Designing a nanobody against an Escherichia coli leucine rich repeat protein

A tyrosine near the C-terminus of the target, a leucine rich repeat protein from Escherichia coli, presents its aromatic ring on a surface built mostly of strands. Isoleucine and leucine lie nearby, and charged and polar side chains fill much of the remaining site. The binder is a nanobody of 118 residues, numbered sequentially along its chain. All structures and binding effects described here are computed predictions, not experimental findings.

Target sequence: MLPTSQLRPSGTFYSNSAETSAGIKSEITPTQIEEARAIGRLYIKDCDIEYLPQLPNEITSVTIENCNNLTTLTGLPVNTQNLSVINCEKLQITDIPSTVKIYILN

Starting binder: QVQLVETGGGLVQAGGSLRLSCATSGFTSDFWIGGWYRQAPGKERELVASITFSGSKNYADSVKGRFTISRDNAKNTISLEMNSLKPDDTAVYYCNIVDLDRNNEENWGQGTQVTVSS

A model of the two together, with the target as the first chain:
């Protein structure tokens, strides 16, 4: 029987695949979007996007870390249940449904 | 049940050092944010330092360069190394851990007193 930790999706798409010498990404790729759709979780770290791309409705948990050019969450998946924002200097968190559990750490 | 226990607080003279430890048990999520907060009498609780599951660290401006947060996954501890302590650092220090996969559930310790005498 496999350990429970091996059965959980790793879910850390951008922190592991995003590490370049500069550590900054300019986009969220279609492959990364499909992986997020499949596990229901999107994690974006160290990305210089200014806005979210179109995202699948299967995503219910969104974590955004150190994305200092992101200004709005327009495009947040409509079925989002959990939103966590870590160190995003320009991000304005407005117009988010009251059903979303929001955690902000700056 | 998740439990957090802080140790390492106490009385120290200005310029001294302390190391706080937060033992976590019963926490199984791979997606979390750990933090140390403090609350002085008559003040609101404030973030001191944070560390994420990815290893990213953040510090309050008042402690940058003096405090270091770390995580030991083998011991399930979140530690705060505090150097060059000032009387203004006197507070009750609380650790927490937030489960990013379980509705951002916040789990808090009971706190440990740090007193810095001049």
């Amino acid at each position: 029987m496999l350990p429970t930790s091996q059965l959980r999706p790793s879910g850390t798409f951008y922190s592991n695949s995003a590490e370049t010498s500069a550590g900054i990404k300019s986009e969220i790729t279609p492959t990364q979007i499909e992986e997020a759709r499949a596990i229901g979780r999107l994690y974006i770290k160290d990305c210089d996007i200014e806005y979210l791309p179109q995202l699948p409705n299967e995503i219910t948990s969104v974590t955004i870390e150190n994305c200092n050019n992101l200004t709005t969450l327009t495009g947040l998946p409509v079925n989002t249940q959990n939103l966590s924002v870590i160190n995003c200097e320009k991000l304005q968190i407005t117009d988010i449904p009251s059903t979303v559990k929001i955690y902000i750490l700056n | 049940q998740v439990q957090l226990v802080e140790t390492g607080g106490g009385l120290v003279q200005a310029g001294g050092s302390l190391r706080l430890s937060c033992a976590t048990s019963g926490f199984t999520s791979d997606f979390w944010i750990g933090g140390w907060y403090r609350q002085a009498p008559g003040k609101e609780r404030e973030l001191v330092a944070s560390i994420t599951f990815s290893g990213s660290k953040n510090y309050a401006d008042s402690v940058k360069g003096r405090f270091t947060i770390s995580r030991d996954n083998a011991k399930n501890t979140i530690s705060l190394e505090m150097n060059s302590l000032k009387p203004d650092d006197t507070a009750v220090y609380y650790c927490n851990i937030v489960d990013l996969d379980r509705n951002n559930e916040e789990n808090w310790g009971q706190g440990t007193q740090v007193t810095v005498s001049s």

Initially, binder CDR1 reaches target T12, R41, I86 and Y103, CDR2 lies around Y43, K45 and E65, and CDR3 meets R41, S84, K101 and Y103. Each mutant is compared with the parent sequence, meaning the best design so far. Replacements always refer to the binder.

1. I33V shortens a CDR1 side chain that rests against target I86 and Y103. In terms of predicted binding, it is neither a gain nor a loss, and the parent stays. Valine keeps Y103 but loses I86. The pose shifts, and new contacts, including binder L100 with target S84 and Y103, may compensate.

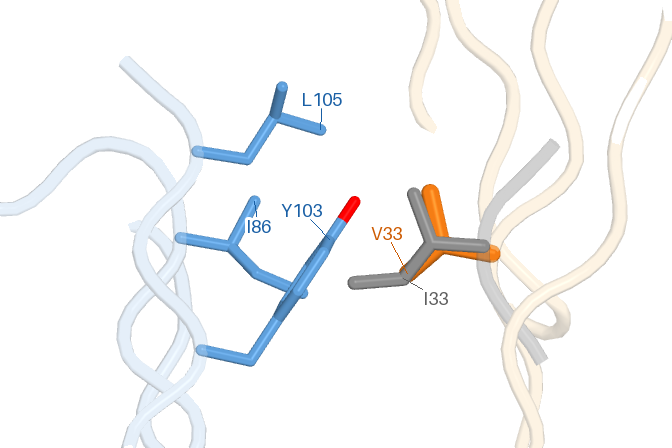
I33V beside target I86, Y103 and L105, with the old side chain gray, the new one orange and target residues blue. Each close-up shows one of several predicted models, with close polar atoms joined by dashes; the text follows the consensus of the predictions, so the two can differ.

2. R102N replaces a CDR3 arginine that has no lasting contact with the target. The computed effect is neutral, and the replacement is dropped. Asparagine makes no lasting contact either, suggesting that this charge matters little.

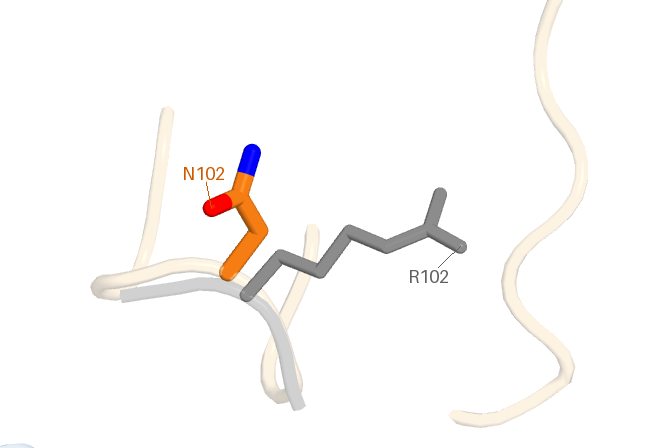
R102N, with no target residue close enough to be drawn.

3. D30S removes a CDR1 charge that does not steadily engage the target. With this replacement, the binder is expected to bind about equally well, so the parent stands. Serine only grazes target Q6 and P9, and a new hydrogen bond from binder S56 to target K45 brings no evident benefit.

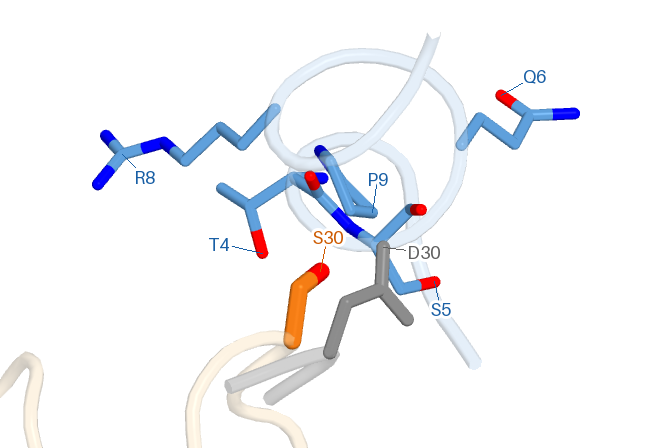
D30S near target Q6, R8 and P9.

4. N104D alters a CDR3 residue that hydrogen-bonds to target S84 and the backbone of L83 and K101, and touches Y103. The prediction is that it strengthens binding, and it joins the parent sequence. Aspartate forms a salt bridge with target K101, while binder N103 takes over the bonds to L83 and S84 and binder D101 gains a backbone hydrogen bond with N82. The loop apparently adds a charge pair while preserving its polar contacts.

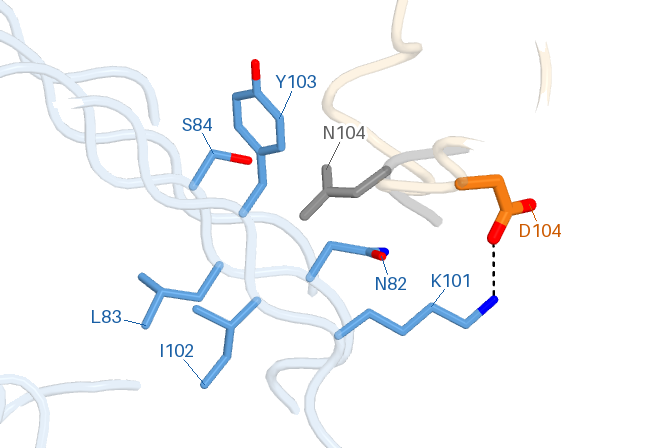
N104D among target L83, S84, K101 and Y103.

5. S50D introduces a charge in CDR2, where serine lightly brushes target L105. Modelled binding is greatly reduced, and the mutant is discarded. No reliable complex emerges, but a carboxylate beside leucine could lose water without finding a polar partner.

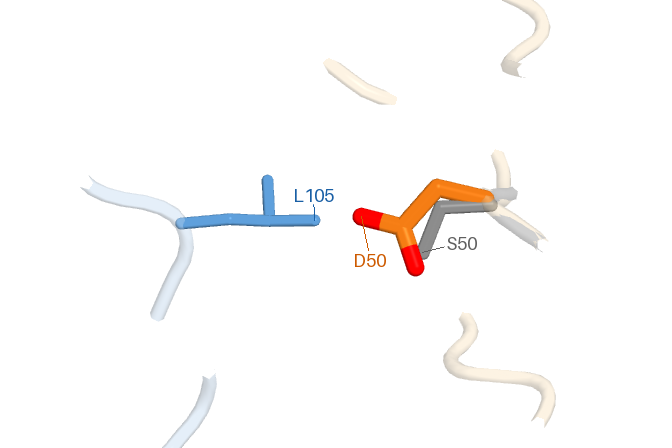
S50D near target L105, with the mutant laid onto the earlier design's pose.

6. F31D+D104Y replaces the CDR1 ring lying against target R41, Y43 and T63, together with the aspartate paired with target K101. The mutant is predicted to hold the target far more loosely, and the parent stays. Its placement is uncertain. Losing either the aromatic contact or the salt bridge could be responsible.

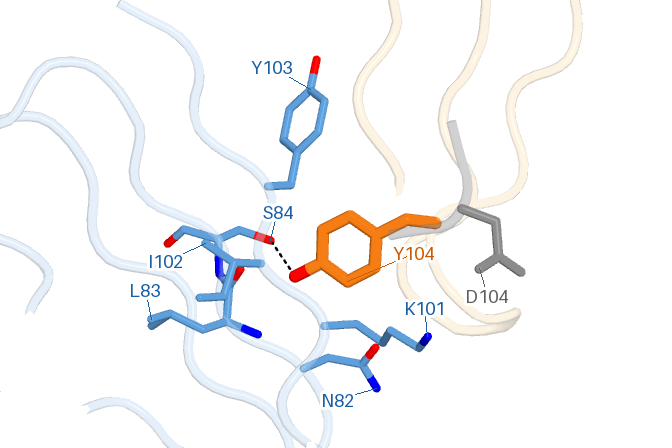
D104Y near target S84, K101 and Y103.

7. V98R puts a long, charged side chain in CDR3, where valine touches target Y103. In terms of predicted binding, this is a large step backward, and it is not kept. The mutant has no dependable pose to inspect. Arginine may be hard to accommodate within the loop as it stands.

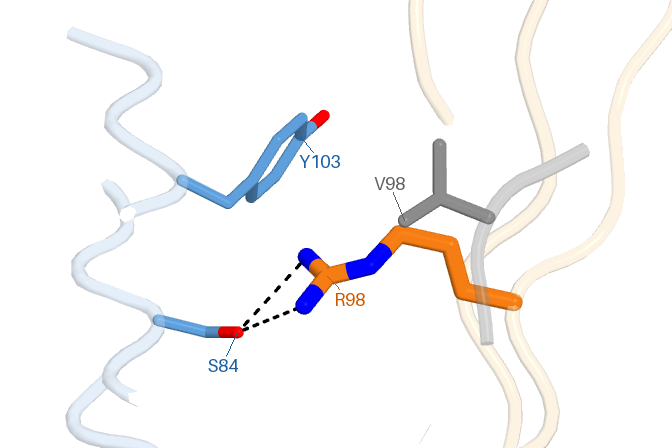
V98R beside target S84 and Y103.

8. F53W+N103T enlarges a CDR2 ring touching target Y14 and Y43, and replaces the asparagine bonded to target S84 and the backbone of L83 and K101. The computed effect is unfavorable, so the parent remains. Tryptophan keeps only Y43, while threonine bonds to N82 and touches Y103. Either replacement may be costly, and new salt bridges from binder D30 to target R8 and R41 evidently do not compensate.

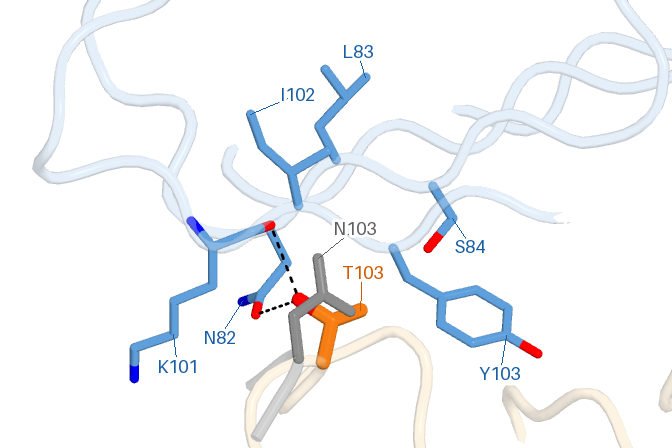
N103T among target N82, L83, S84, K101 and Y103.

9. V98R+N103L replaces the valine touching target Y103 and the asparagine bonded to target L83, S84 and K101. With both replacements, the binder is expected to bind better, and the pair is carried forward. Arginine lies against target Y103, while leucine nestles among N82, L83, K101, I102 and Y103 and makes a backbone hydrogen bond with N82. Since V98R alone fares badly, leucine seems to create a setting that accepts arginine, perhaps by reseating the loop. Its effect without arginine is unknown.

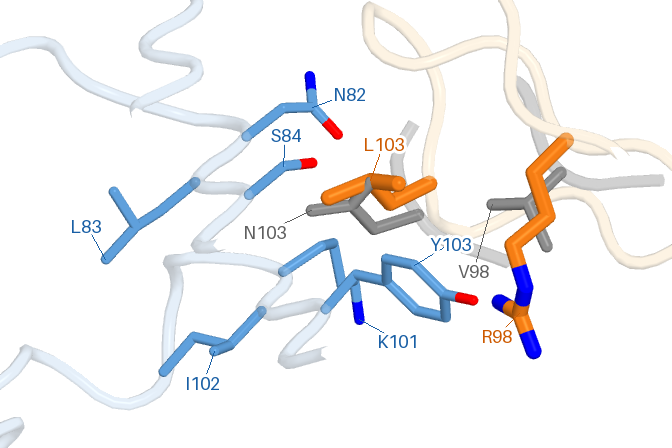
N103L and V98R with target N82, L83, K101, I102 and Y103.

10. S56T adds a methyl group to a CDR2 residue that hydrogen-bonds to target E65. The modelling suggests that it strengthens binding, and it enters the parent sequence. Threonine keeps the bond and also sits snugly against E65, while binder S54 gains a hydrogen bond to target Y43. The benefit probably comes from adding contact while retaining the hydroxyl.

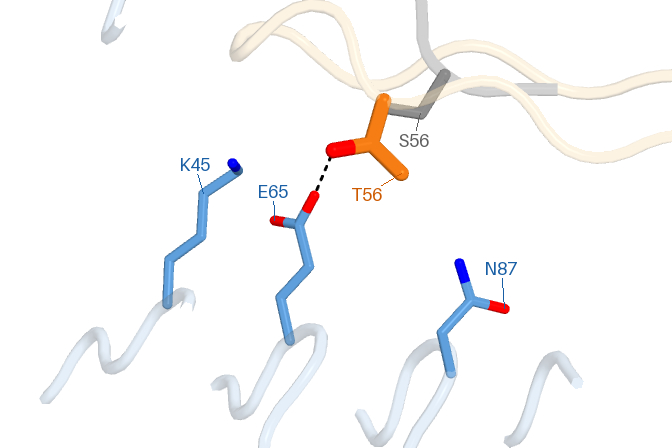
S56T near target K45, E65 and N87.

11. D101N neutralizes the CDR3 aspartate that forms a salt bridge with target R41 and hydrogen bonds with S61 and N82. Predicted binding is sharply reduced, and aspartate stays. Asparagine keeps the hydrogen bonds but loses the salt bridge. Because the two side chains are nearly the same shape, the comparison points strongly to charge.

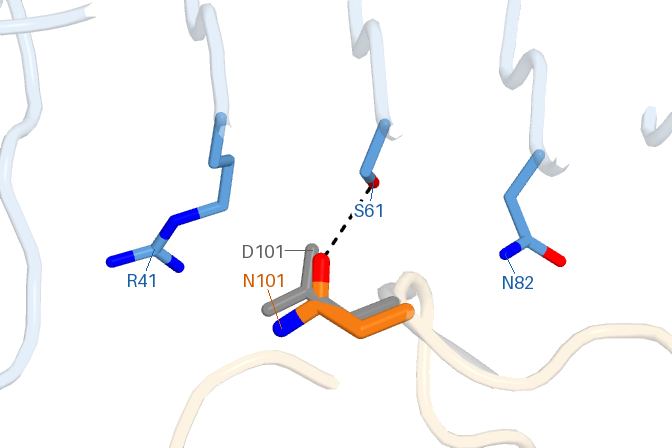
D101N beside target R41, S61 and N82.

12. G34R+E105N changes a CDR1 residue and a CDR3 residue, neither in steady contact with the target. The mutant is predicted to hold on more tightly and becomes the parent sequence. Neither new side chain engages the target, so the contacts do not explain the gain, and neither replacement can be credited alone.

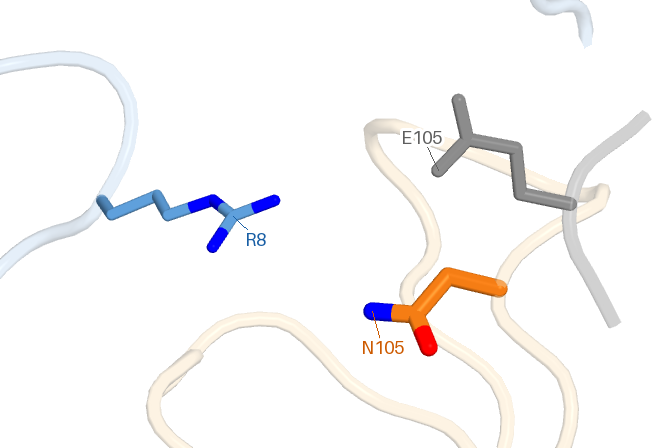
E105N near target R8.

13. S54I replaces a CDR2 serine that hydrogen-bonds to target Y43 and E65 and touches K45. In terms of computed binding, it is a step backward, and serine is retained. Isoleucine touches Y14 and K45 but has no hydroxyl, and the lost hydrogen bonds probably outweigh its nonpolar contact.

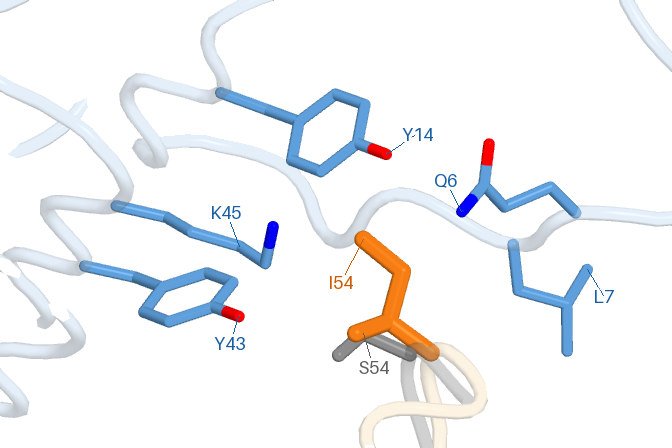
S54I near target Y14, Y43 and K45, with the old binder laid onto the new pose.

14. S29Y+T56Y replaces a CDR1 serine with no steady partner and the threonine bonded to target E65. The predicted effect is strongly unfavorable, and the pair is dropped. Binder Y29 finds no partner, while Y56 leaves E65 for I86 and N87, and binder N58 loses its hydrogen bond to target N87. Disruption around position 56 is the likelier cause, though it is not isolated.

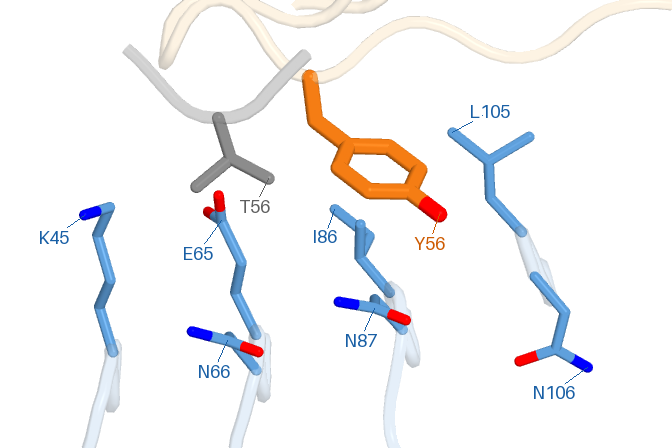
T56Y near target E65, I86 and N87.

15. D30N neutralizes an aspartate that only skims target P9. The binder is expected to bind about equally well, and the parent is unchanged. Asparagine has no steady contact. As with D30S, the charge here seems dispensable.

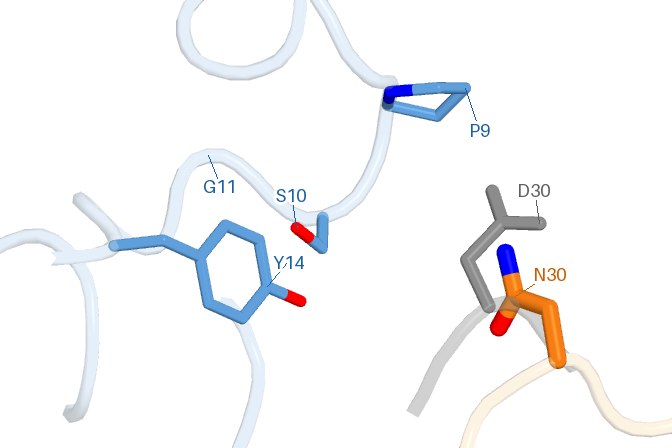
D30N near target P9, S10, G11 and Y14.

16. I33S+D101N replaces the isoleucine against target Y103 and the aspartate paired with target R41. The prediction is that this greatly weakens binding, so neither is kept. The binder cannot be placed with confidence. D101N is already very damaging alone, which leaves the contribution of I33S unknown.

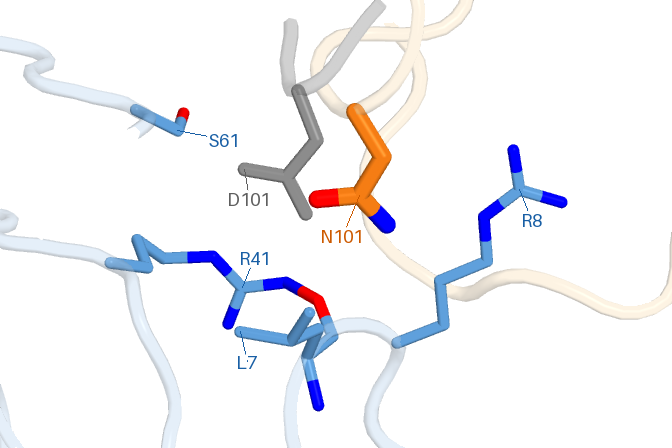
D101N near target R41 and S61, with the mutant laid onto the earlier design's pose.

17. S29D adds a negative charge at a CDR1 position without lasting target contact. Modelled binding is reduced, and serine stays. Aspartate also finds no partner, so the contacts offer no explanation.

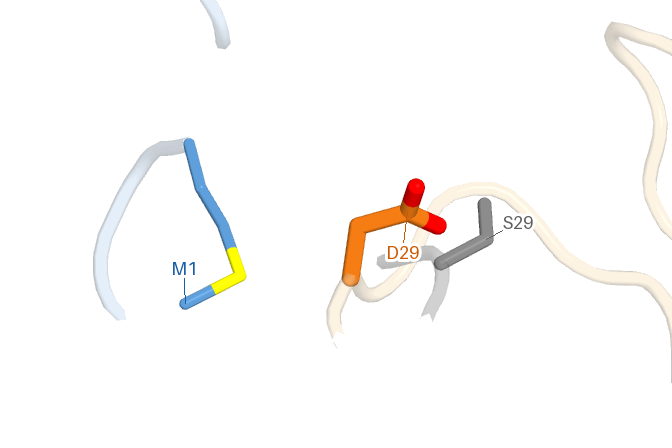
S29D near target M1, with the old binder laid onto the new pose.

18. D30N+F31G changes the aspartate beside target P9 and removes the ring against R41, Y43 and T63. The mutant is predicted to hold on far more loosely and is discarded. No trustworthy pose results. Since D30N alone is neutral, F31G is the probable cause, through lost contact or a more flexible loop.

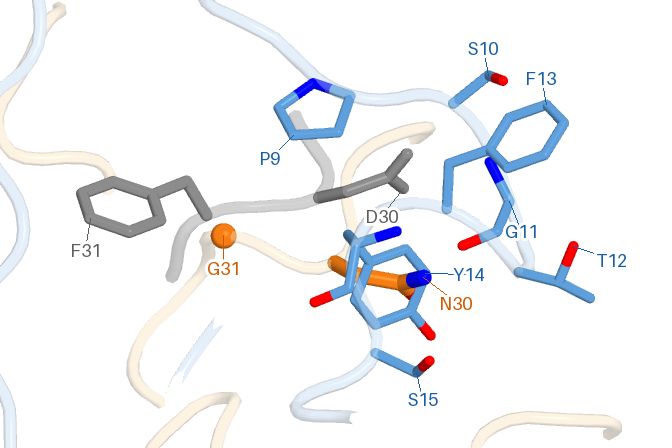
F31G and D30N near target P9, T12 and Y14, with the mutant laid onto the earlier design's pose.

19. F31A+F53I removes the ring against target R41, Y43 and T63 and the ring against target Y43 alone. In terms of predicted binding, this is a large step backward, and the parent stands. The model settles on no clear arrangement. Smaller aliphatic side chains probably cover this patch poorly, although their separate effects are unknown.

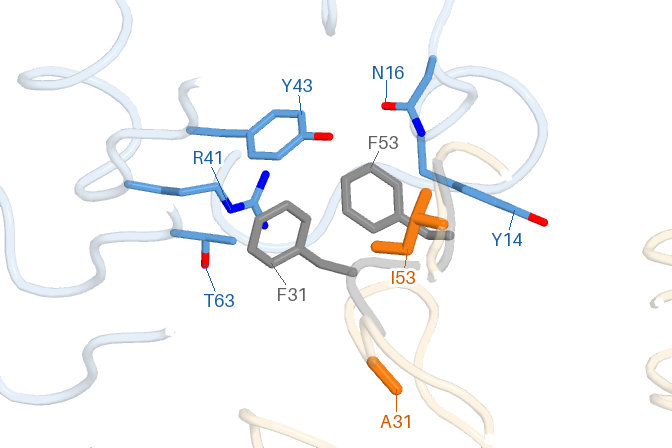
F31A and F53I near target R41, Y43 and T63, with the mutant laid onto the earlier design's pose.

The best design is mutant 12, which carries G34R+S56T+V98R+N103L+N104D+E105N. Its predicted binding is far better than that of the starting binder, and its interface is modelled with confidence.

Final binder: QVQLVETGGGLVQAGGSLRLSCATSGFTSDFWIRGWYRQAPGKERELVASITFSGTKNYADSVKGRFTISRDNAKNTISLEMNSLKPDDTAVYYCNIRDLDRLDNENWGQGTQVTVSS

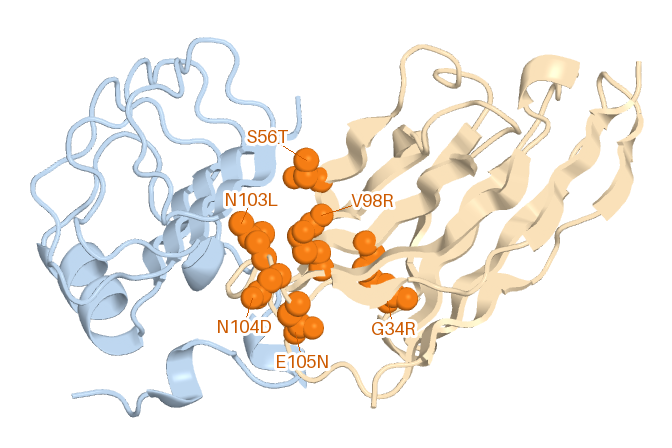
The whole final complex, with the target pale blue, the binder pale orange and side chains that differ from the start as orange spheres.

Against this target, the predictions favor a negative charge at binder position 101, facing target R41, and phenylalanine at 31, covering R41, Y43 and T63. Binder F53 adds aromatic contact with Y43. Small hydroxyl side chains suit the polar patch around target E65, with serine at 54 and threonine at 56, while binder N58 bonds to target N87 and the N106 backbone.

Around target Y103, the predictions favor isoleucine or valine at binder position 33, and leucine at 103 together with arginine at 98. Aspartate is preferred to asparagine at 104, beside target K101, although the final model shows contact there without the earlier salt bridge. Binder R34 and N105 are favored as a pair for unexplained reasons, and positions 30 and 102 tolerate the small polar residues tried.

The predictions argue against neutralizing binder D101, removing the F31 ring, putting bulky residues at 54 or 56, placing aspartate at 29 or 50, and introducing R98 without L103.